# Reading an antibody interface on a Paenibacillus DUF4279 protein

Target, a DUF4279 domain-containing protein from Paenibacillus: MSITGNCSLNISSTNLDFDLLGKLNLTPTSVVGKGDFLTSKRKALYDVWIFEIQITNTFPLNNALESIAGHLSNVRHELSSLKSRYDVSLNCYLRSDYAQMGIDIAPEILKSIAELELGLQIHILSFGGVDS

Starting antibody Fv: VH: EVKLHQSGAELVNPGASVKISCKAPGYTFVYNKIEWVKQRPGHGLEWIGEILLDDGETNYNEKFKDKATFTADTSSNTAYMQLSSLTSDDSAVYYCAKSNALYWGQGTTVTVSS VL: DIELTQSPSSMYASLGERVTITCKASQDISNRLNWFQQKPGKSPKTLIYHAKFLFDGVPSRFSGSGSGQDYSLIISSLEFEDMGIYYCLQFYGPTRTFGGGTKLELK

Antibody residues carry H: or L: for the heavy or light chain, target residues have no prefix, and numbering is sequential along each chain. The site centred on the strand and loops from Thr27 to Arg42. Beyond that stretch, CDR-L2 reached the helical residues Phe18 and Asp19, while CDR-H1 lay against strands bearing Glu52, Gln54 and Tyr93. All structures and changes in binding were computed, with nothing measured at the bench.

## The central strand and its neighbours

The first mutant, H:Thr58His with H:Ser99Thr, left predicted binding about unchanged. H:Thr99 kept serine's hydrogen bond to the Thr29 backbone and added packing against Thr29 and Ser30, while H:His58 found no lasting contact. The starting design remained the current lead.

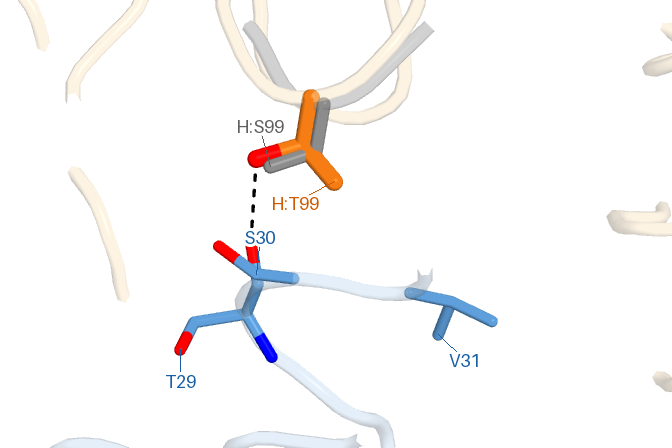
H:Ser99Thr beside Thr29, Ser30 and Val31, with the old side chain gray, the new one orange and target residues blue. The close-ups each come from a single predicted structure, whose polar contacts are dashed; some don't hold up in repeat predictions, and the text doesn't count them.

With H:Leu52His and L:Tyr49Arg, predicted binding was far weaker. H:His52 traded leucine's packing on Thr39 for a hydrogen bond to the Leu38 backbone, and L:Arg49 still lay against Pro28. The salt bridges from H:Asp55 and H:Glu57 to Arg42 disappeared, which may explain much of the drop.

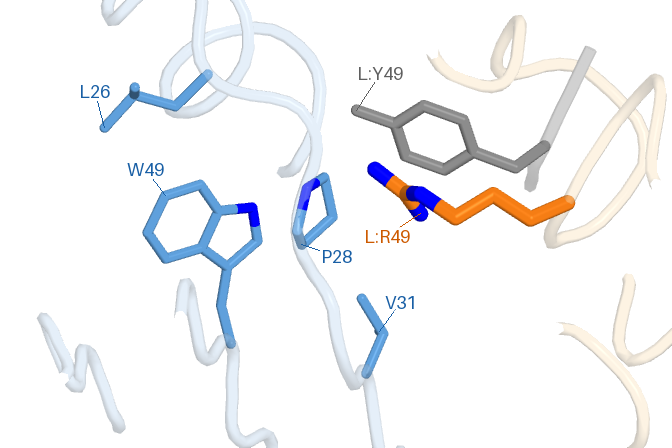
L:Tyr49Arg near Leu26, Pro28, Val31 and Trp49.

H:Phe29Tyr, H:Tyr31Phe, H:Ser99Gly and L:Tyr49Phe together came out behind in the prediction. The aromatic swaps kept their packing partners, and H:Phe31 also reached Ile50. Glycine gave up the hydrogen bond to Thr29, making it a plausible culprit, though it was not tested alone.

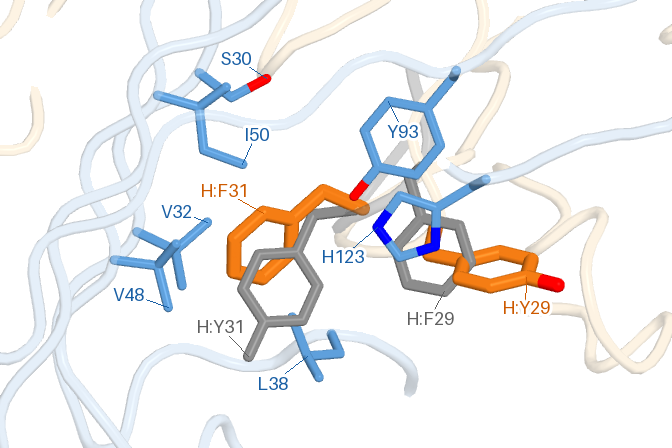
H:Tyr31Phe and H:Phe29Tyr among Val32, Leu38, Val48, Ile50 and Tyr93.

Combining H:Phe29Trp, H:Ser99Asn, L:His50Leu and L:Phe91Tyr made predicted binding stronger, and this mutant became the current lead. H:Trp29 added a hydrogen bond to its packing partner Tyr93, and H:Asn99 held the Thr29 backbone while touching Ser30. L:Leu50 reached Phe18 as well as Val31, a reasonable hydrophobic match. L:Tyr91 made no persistent contact.

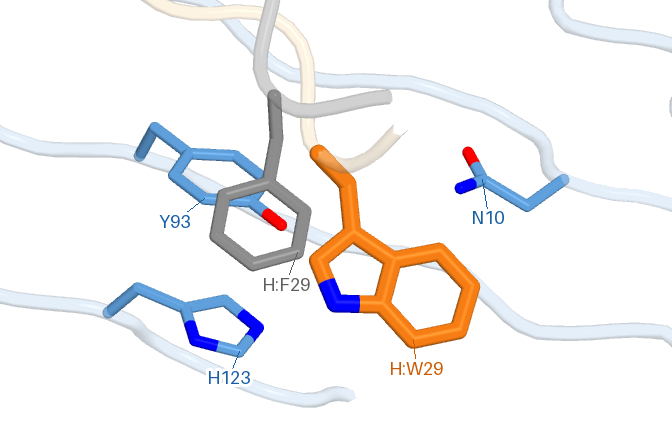
H:Phe29Trp with Asn10, Tyr93 and His123.

Adding H:Leu102Val, H:Tyr103Arg, L:Leu54His and L:Arg96His put the design far behind that lead in the prediction. H:Arg103 only grazed Thr29, where tyrosine had packed, and L:His96 lost arginine's hydrogen bond to the Phe37 backbone. These losses seem the likelier causes, since the other two positions had little contact before or after.

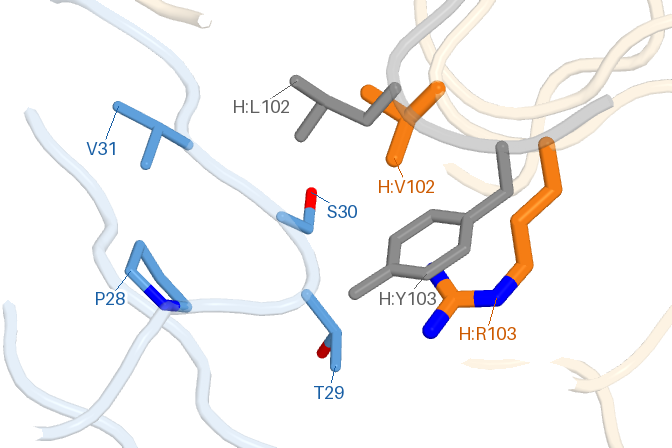
H:Tyr103Arg and H:Leu102Val along Pro28, Thr29, Ser30 and Val31.

## The helix and the Tyr93 patch

Predicted binding was weaker for L:Phe53Glu with L:Asp56Glu. L:Glu56 preserved the contacts with Thr27 and added a hydrogen bond. L:Glu53, however, replaced a ring resting on Phe18 and Asp19 with a negative charge near Asp19, suggesting repulsion on top of lost packing.

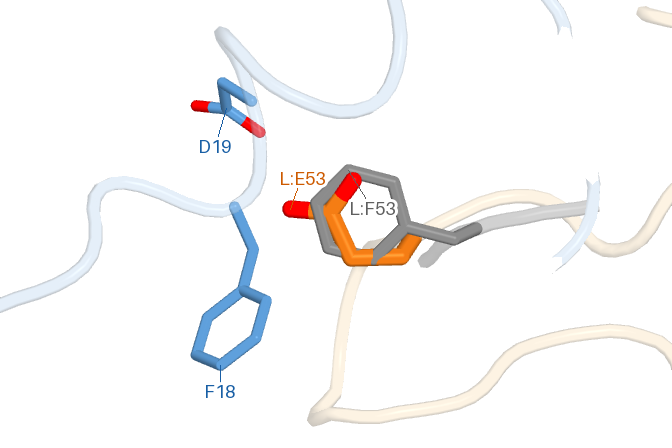
L:Phe53Glu opposite Phe18 and Asp19.

H:Trp29Phe with L:Arg32Lys came out about level in the prediction and was not kept. Phenylalanine still packed against Tyr93 without the hydrogen bond. Lysine retained the salt bridge to Asp36 without arginine's packing, so the positive charge may have been sufficient there.

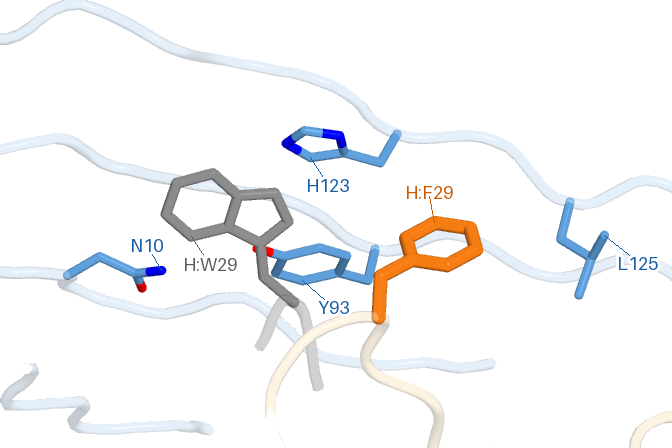
H:Trp29Phe near Asn10, Tyr93, His123 and Leu125.

L:Phe53Leu plus L:Leu54Ile made no appreciable difference to predicted binding, and the current lead stood. L:Leu53 covered Phe18 and Asp19 as the ring had, suggesting that an aliphatic side chain could supply this packing. L:Ile54 lost what had been only a glancing contact with Thr27.

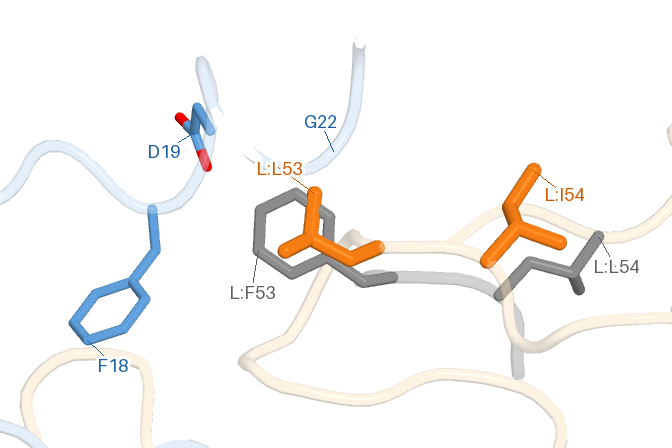
L:Phe53Leu and L:Leu54Ile with Phe18, Asp19 and Gly22.

Paired with L:Gly93Ser, H:Trp29Phe again left predicted binding about the same and was not carried forward. L:Ser93 merely brushed Phe37, as glycine had. H:Phe29 once more kept the packing on Tyr93, so tryptophan's hydrogen bond probably contributed little.

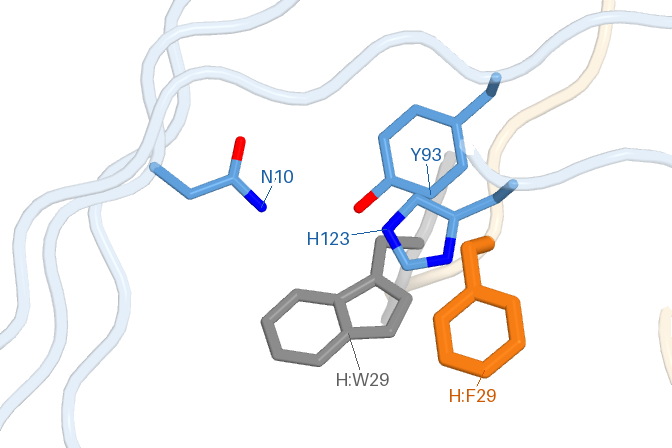
H:Trp29Phe alongside Asn10, Tyr93 and His123.

## Pro28, Val31 and the Phe37 loop

H:Glu50Asp with L:Tyr49Pro fell far behind in the prediction. Proline lost tyrosine's packing on Pro28 and Val31 and may also have distorted the antibody backbone. The shorter H:Asp50 lost its faint contact with Leu38 and Thr39, and L:Arg96 no longer bonded to Phe37. Either mutation could have been responsible.

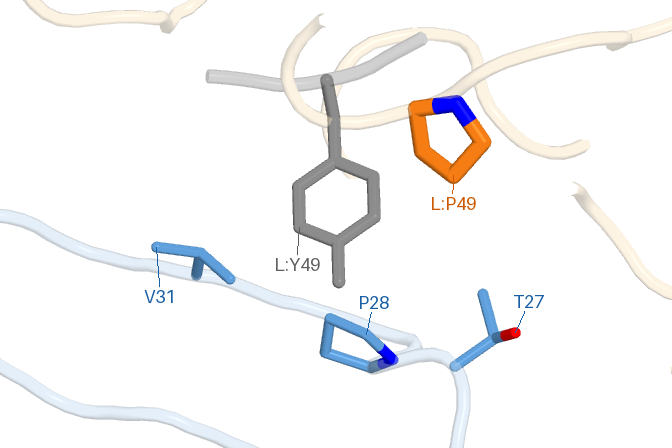
L:Tyr49Pro beside Thr27, Pro28 and Val31.

A mutant carrying H:Leu102Met, L:Leu50Phe, L:Phe55Tyr and L:Arg96Thr had weaker predicted binding. H:Met102 gained packing on Ser30, and L:Phe50 stayed against Phe18 and Val31. That apparently did not compensate for L:Tyr55 leaving Thr27 and L:Thr96 losing the bond to the Phe37 backbone.

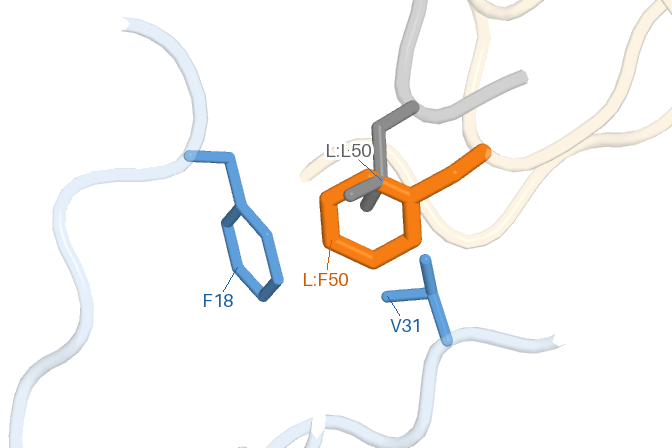
L:Leu50Phe next to Phe18 and Val31.

## The heavy-chain loops and CDR-L2

H:Gly26Ser with H:Val30Phe came out ahead in the prediction and became the current lead. H:Ser26 touched Gly5 and bonded to Gln54 through its side chain, where glycine had used its backbone. H:Phe30 packed against Val48 and Ile50, which valine had scarcely reached. Better coverage of this hydrophobic patch may have helped, even though H:Tyr31 left Val48 and H:Thr28 lost its hydrogen bond to Glu52.

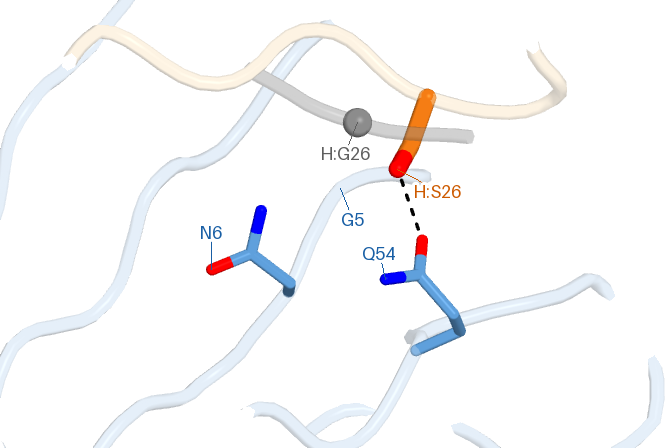
H:Gly26Ser near Gly5, Asn6 and Gln54.

Predicted binding hardly moved with H:Asn99Ser and L:Leu54Lys, and neither was kept. Serine preserved the bond to the Thr29 backbone and exchanged packing on Ser30 for a hydrogen bond. L:Lys54 had no stable contact, but leucine had offered little there either.

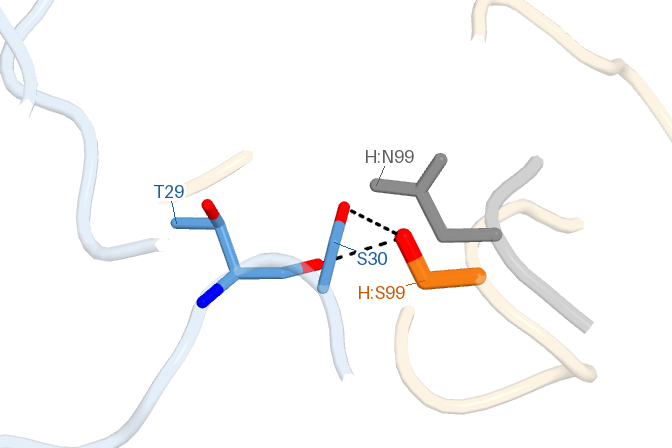
H:Asn99Ser beside Thr29 and Ser30.

H:Ala101Phe and L:Phe53Tyr gave stronger predicted binding, and both joined the current lead. L:Tyr53 kept the ring against Phe18 and Asp19 and added a hydrogen bond to Asp19, a natural partner for a hydroxyl. H:Phe101, like alanine, had no sustained target contact, so any contribution was presumably indirect. New hydrogen bonds also ran from H:Asn100 to the Val31 backbone and from L:Arg32 to the Lys34 backbone, while H:Ser26 lost its bond to Gln54.

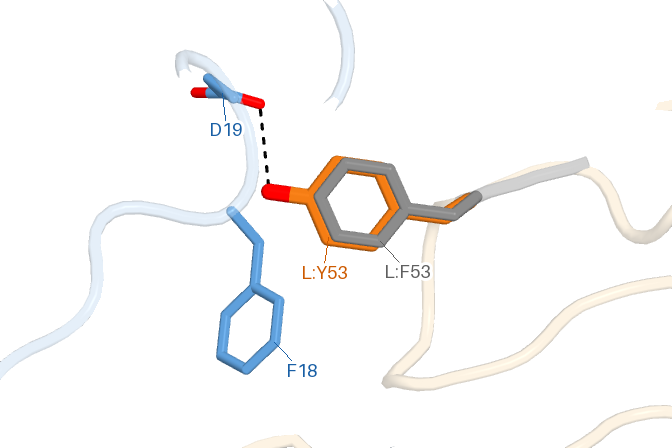
L:Phe53Tyr opposite Phe18 and Asp19.

## Around Thr39 and Gln54

With H:Glu57Gly, H:Asn100Phe, L:Tyr49Asp and L:Arg96Asp, predicted binding was far weaker. The modelled complex was too uncertain to interpret its contacts. The replaced residues had engaged Thr39, Arg42, Val31, Pro28 and Phe37, so several anchors were probably lost at once.

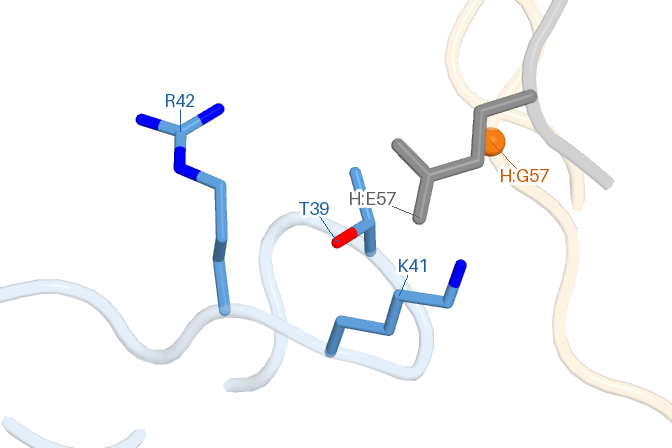
H:Glu57Gly with Thr39, Lys41 and Arg42.

H:Ser26Asp, H:Leu52Phe, H:Asn99Ser and H:Leu102Gln came out far behind in the prediction. H:Asp26 and H:Gln102 remained marginal contacts. H:Phe52 packed on Leu38 as well as Thr39, but H:Lys33 lost its bond to the Leu38 backbone and H:Asn59 left Ser40, perhaps through crowding. H:Ser99 lacked the Thr29 bond here, although serine had made it in other backgrounds.

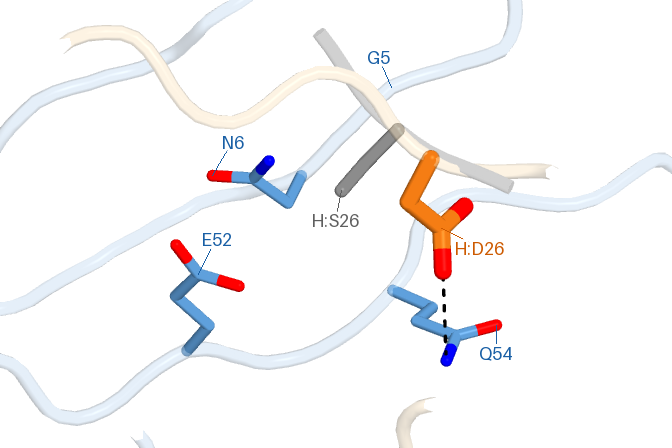
H:Ser26Asp among Gly5, Asn6, Glu52 and Gln54.

## The whole interface

The best design was the lead that gained H:Ala101Phe and L:Phe53Tyr. It also carried H:Gly26Ser, H:Phe29Trp, H:Val30Phe, H:Ser99Asn, L:His50Leu and L:Phe91Tyr. Its interface was modelled with confidence, and its predicted binding was far stronger than that of the starting Fv.

Final sequence: VH: EVKLHQSGAELVNPGASVKISCKAPSYTWFYNKIEWVKQRPGHGLEWIGEILLDDGETNYNEKFKDKATFTADTSSNTAYMQLSSLTSDDSAVYYCAKNNFLYWGQGTTVTVSS VL: DIELTQSPSSMYASLGERVTITCKASQDISNRLNWFQQKPGKSPKTLIYLAKYLFDGVPSRFSGSGSGQDYSLIISSLEFEDMGIYYCLQYYGPTRTFGGGTKLELK

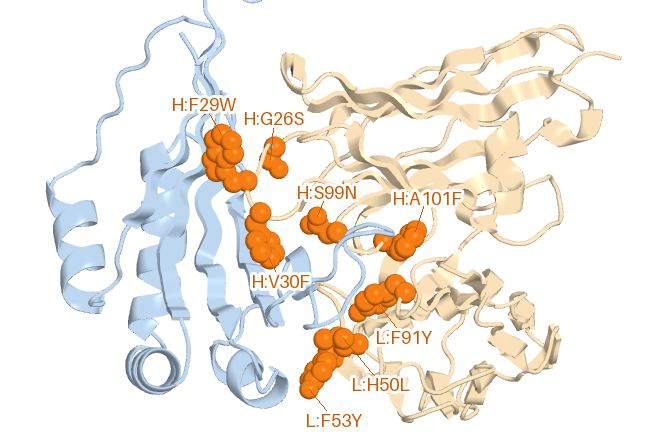
The final complex, with the target pale blue, the antibody pale orange and side chains that differ from the start as orange spheres.

Every mutant combined mutations, so preferences at single positions are inferences. Along the central strand and loop, the predictions favored polar side chains that hydrogen-bond to the target backbone: H:Asn99 to Thr29 (serine or threonine could also serve), H:Asn100 to Val31, and H:Lys33 and L:Arg96 to the Phe37 loop. The leads also kept complementary charges, with H:Asp55 and H:Glu57 facing Arg42, L:Arg32 facing Asp36, and L:Lys52 facing Asp19.

For packing, the predictions favored L:Tyr49 over Pro28 and Val31, L:Leu50 against Phe18 and Val31, H:Leu52 on Thr39, and H:Trp29 or H:Phe29 on Tyr93. H:Tyr31, H:Tyr103 and L:Phe55 supplied further aromatic contacts. At the helix, the preferred residue was L:Tyr53, which offered both packing and a hydrogen bond.

The predictions argued against placing an acid beside Asp19, swapping H:Leu52 for a ring, or replacing L:Tyr49 or L:Arg96. Each mutant that did so came out behind, even when it gained contacts elsewhere.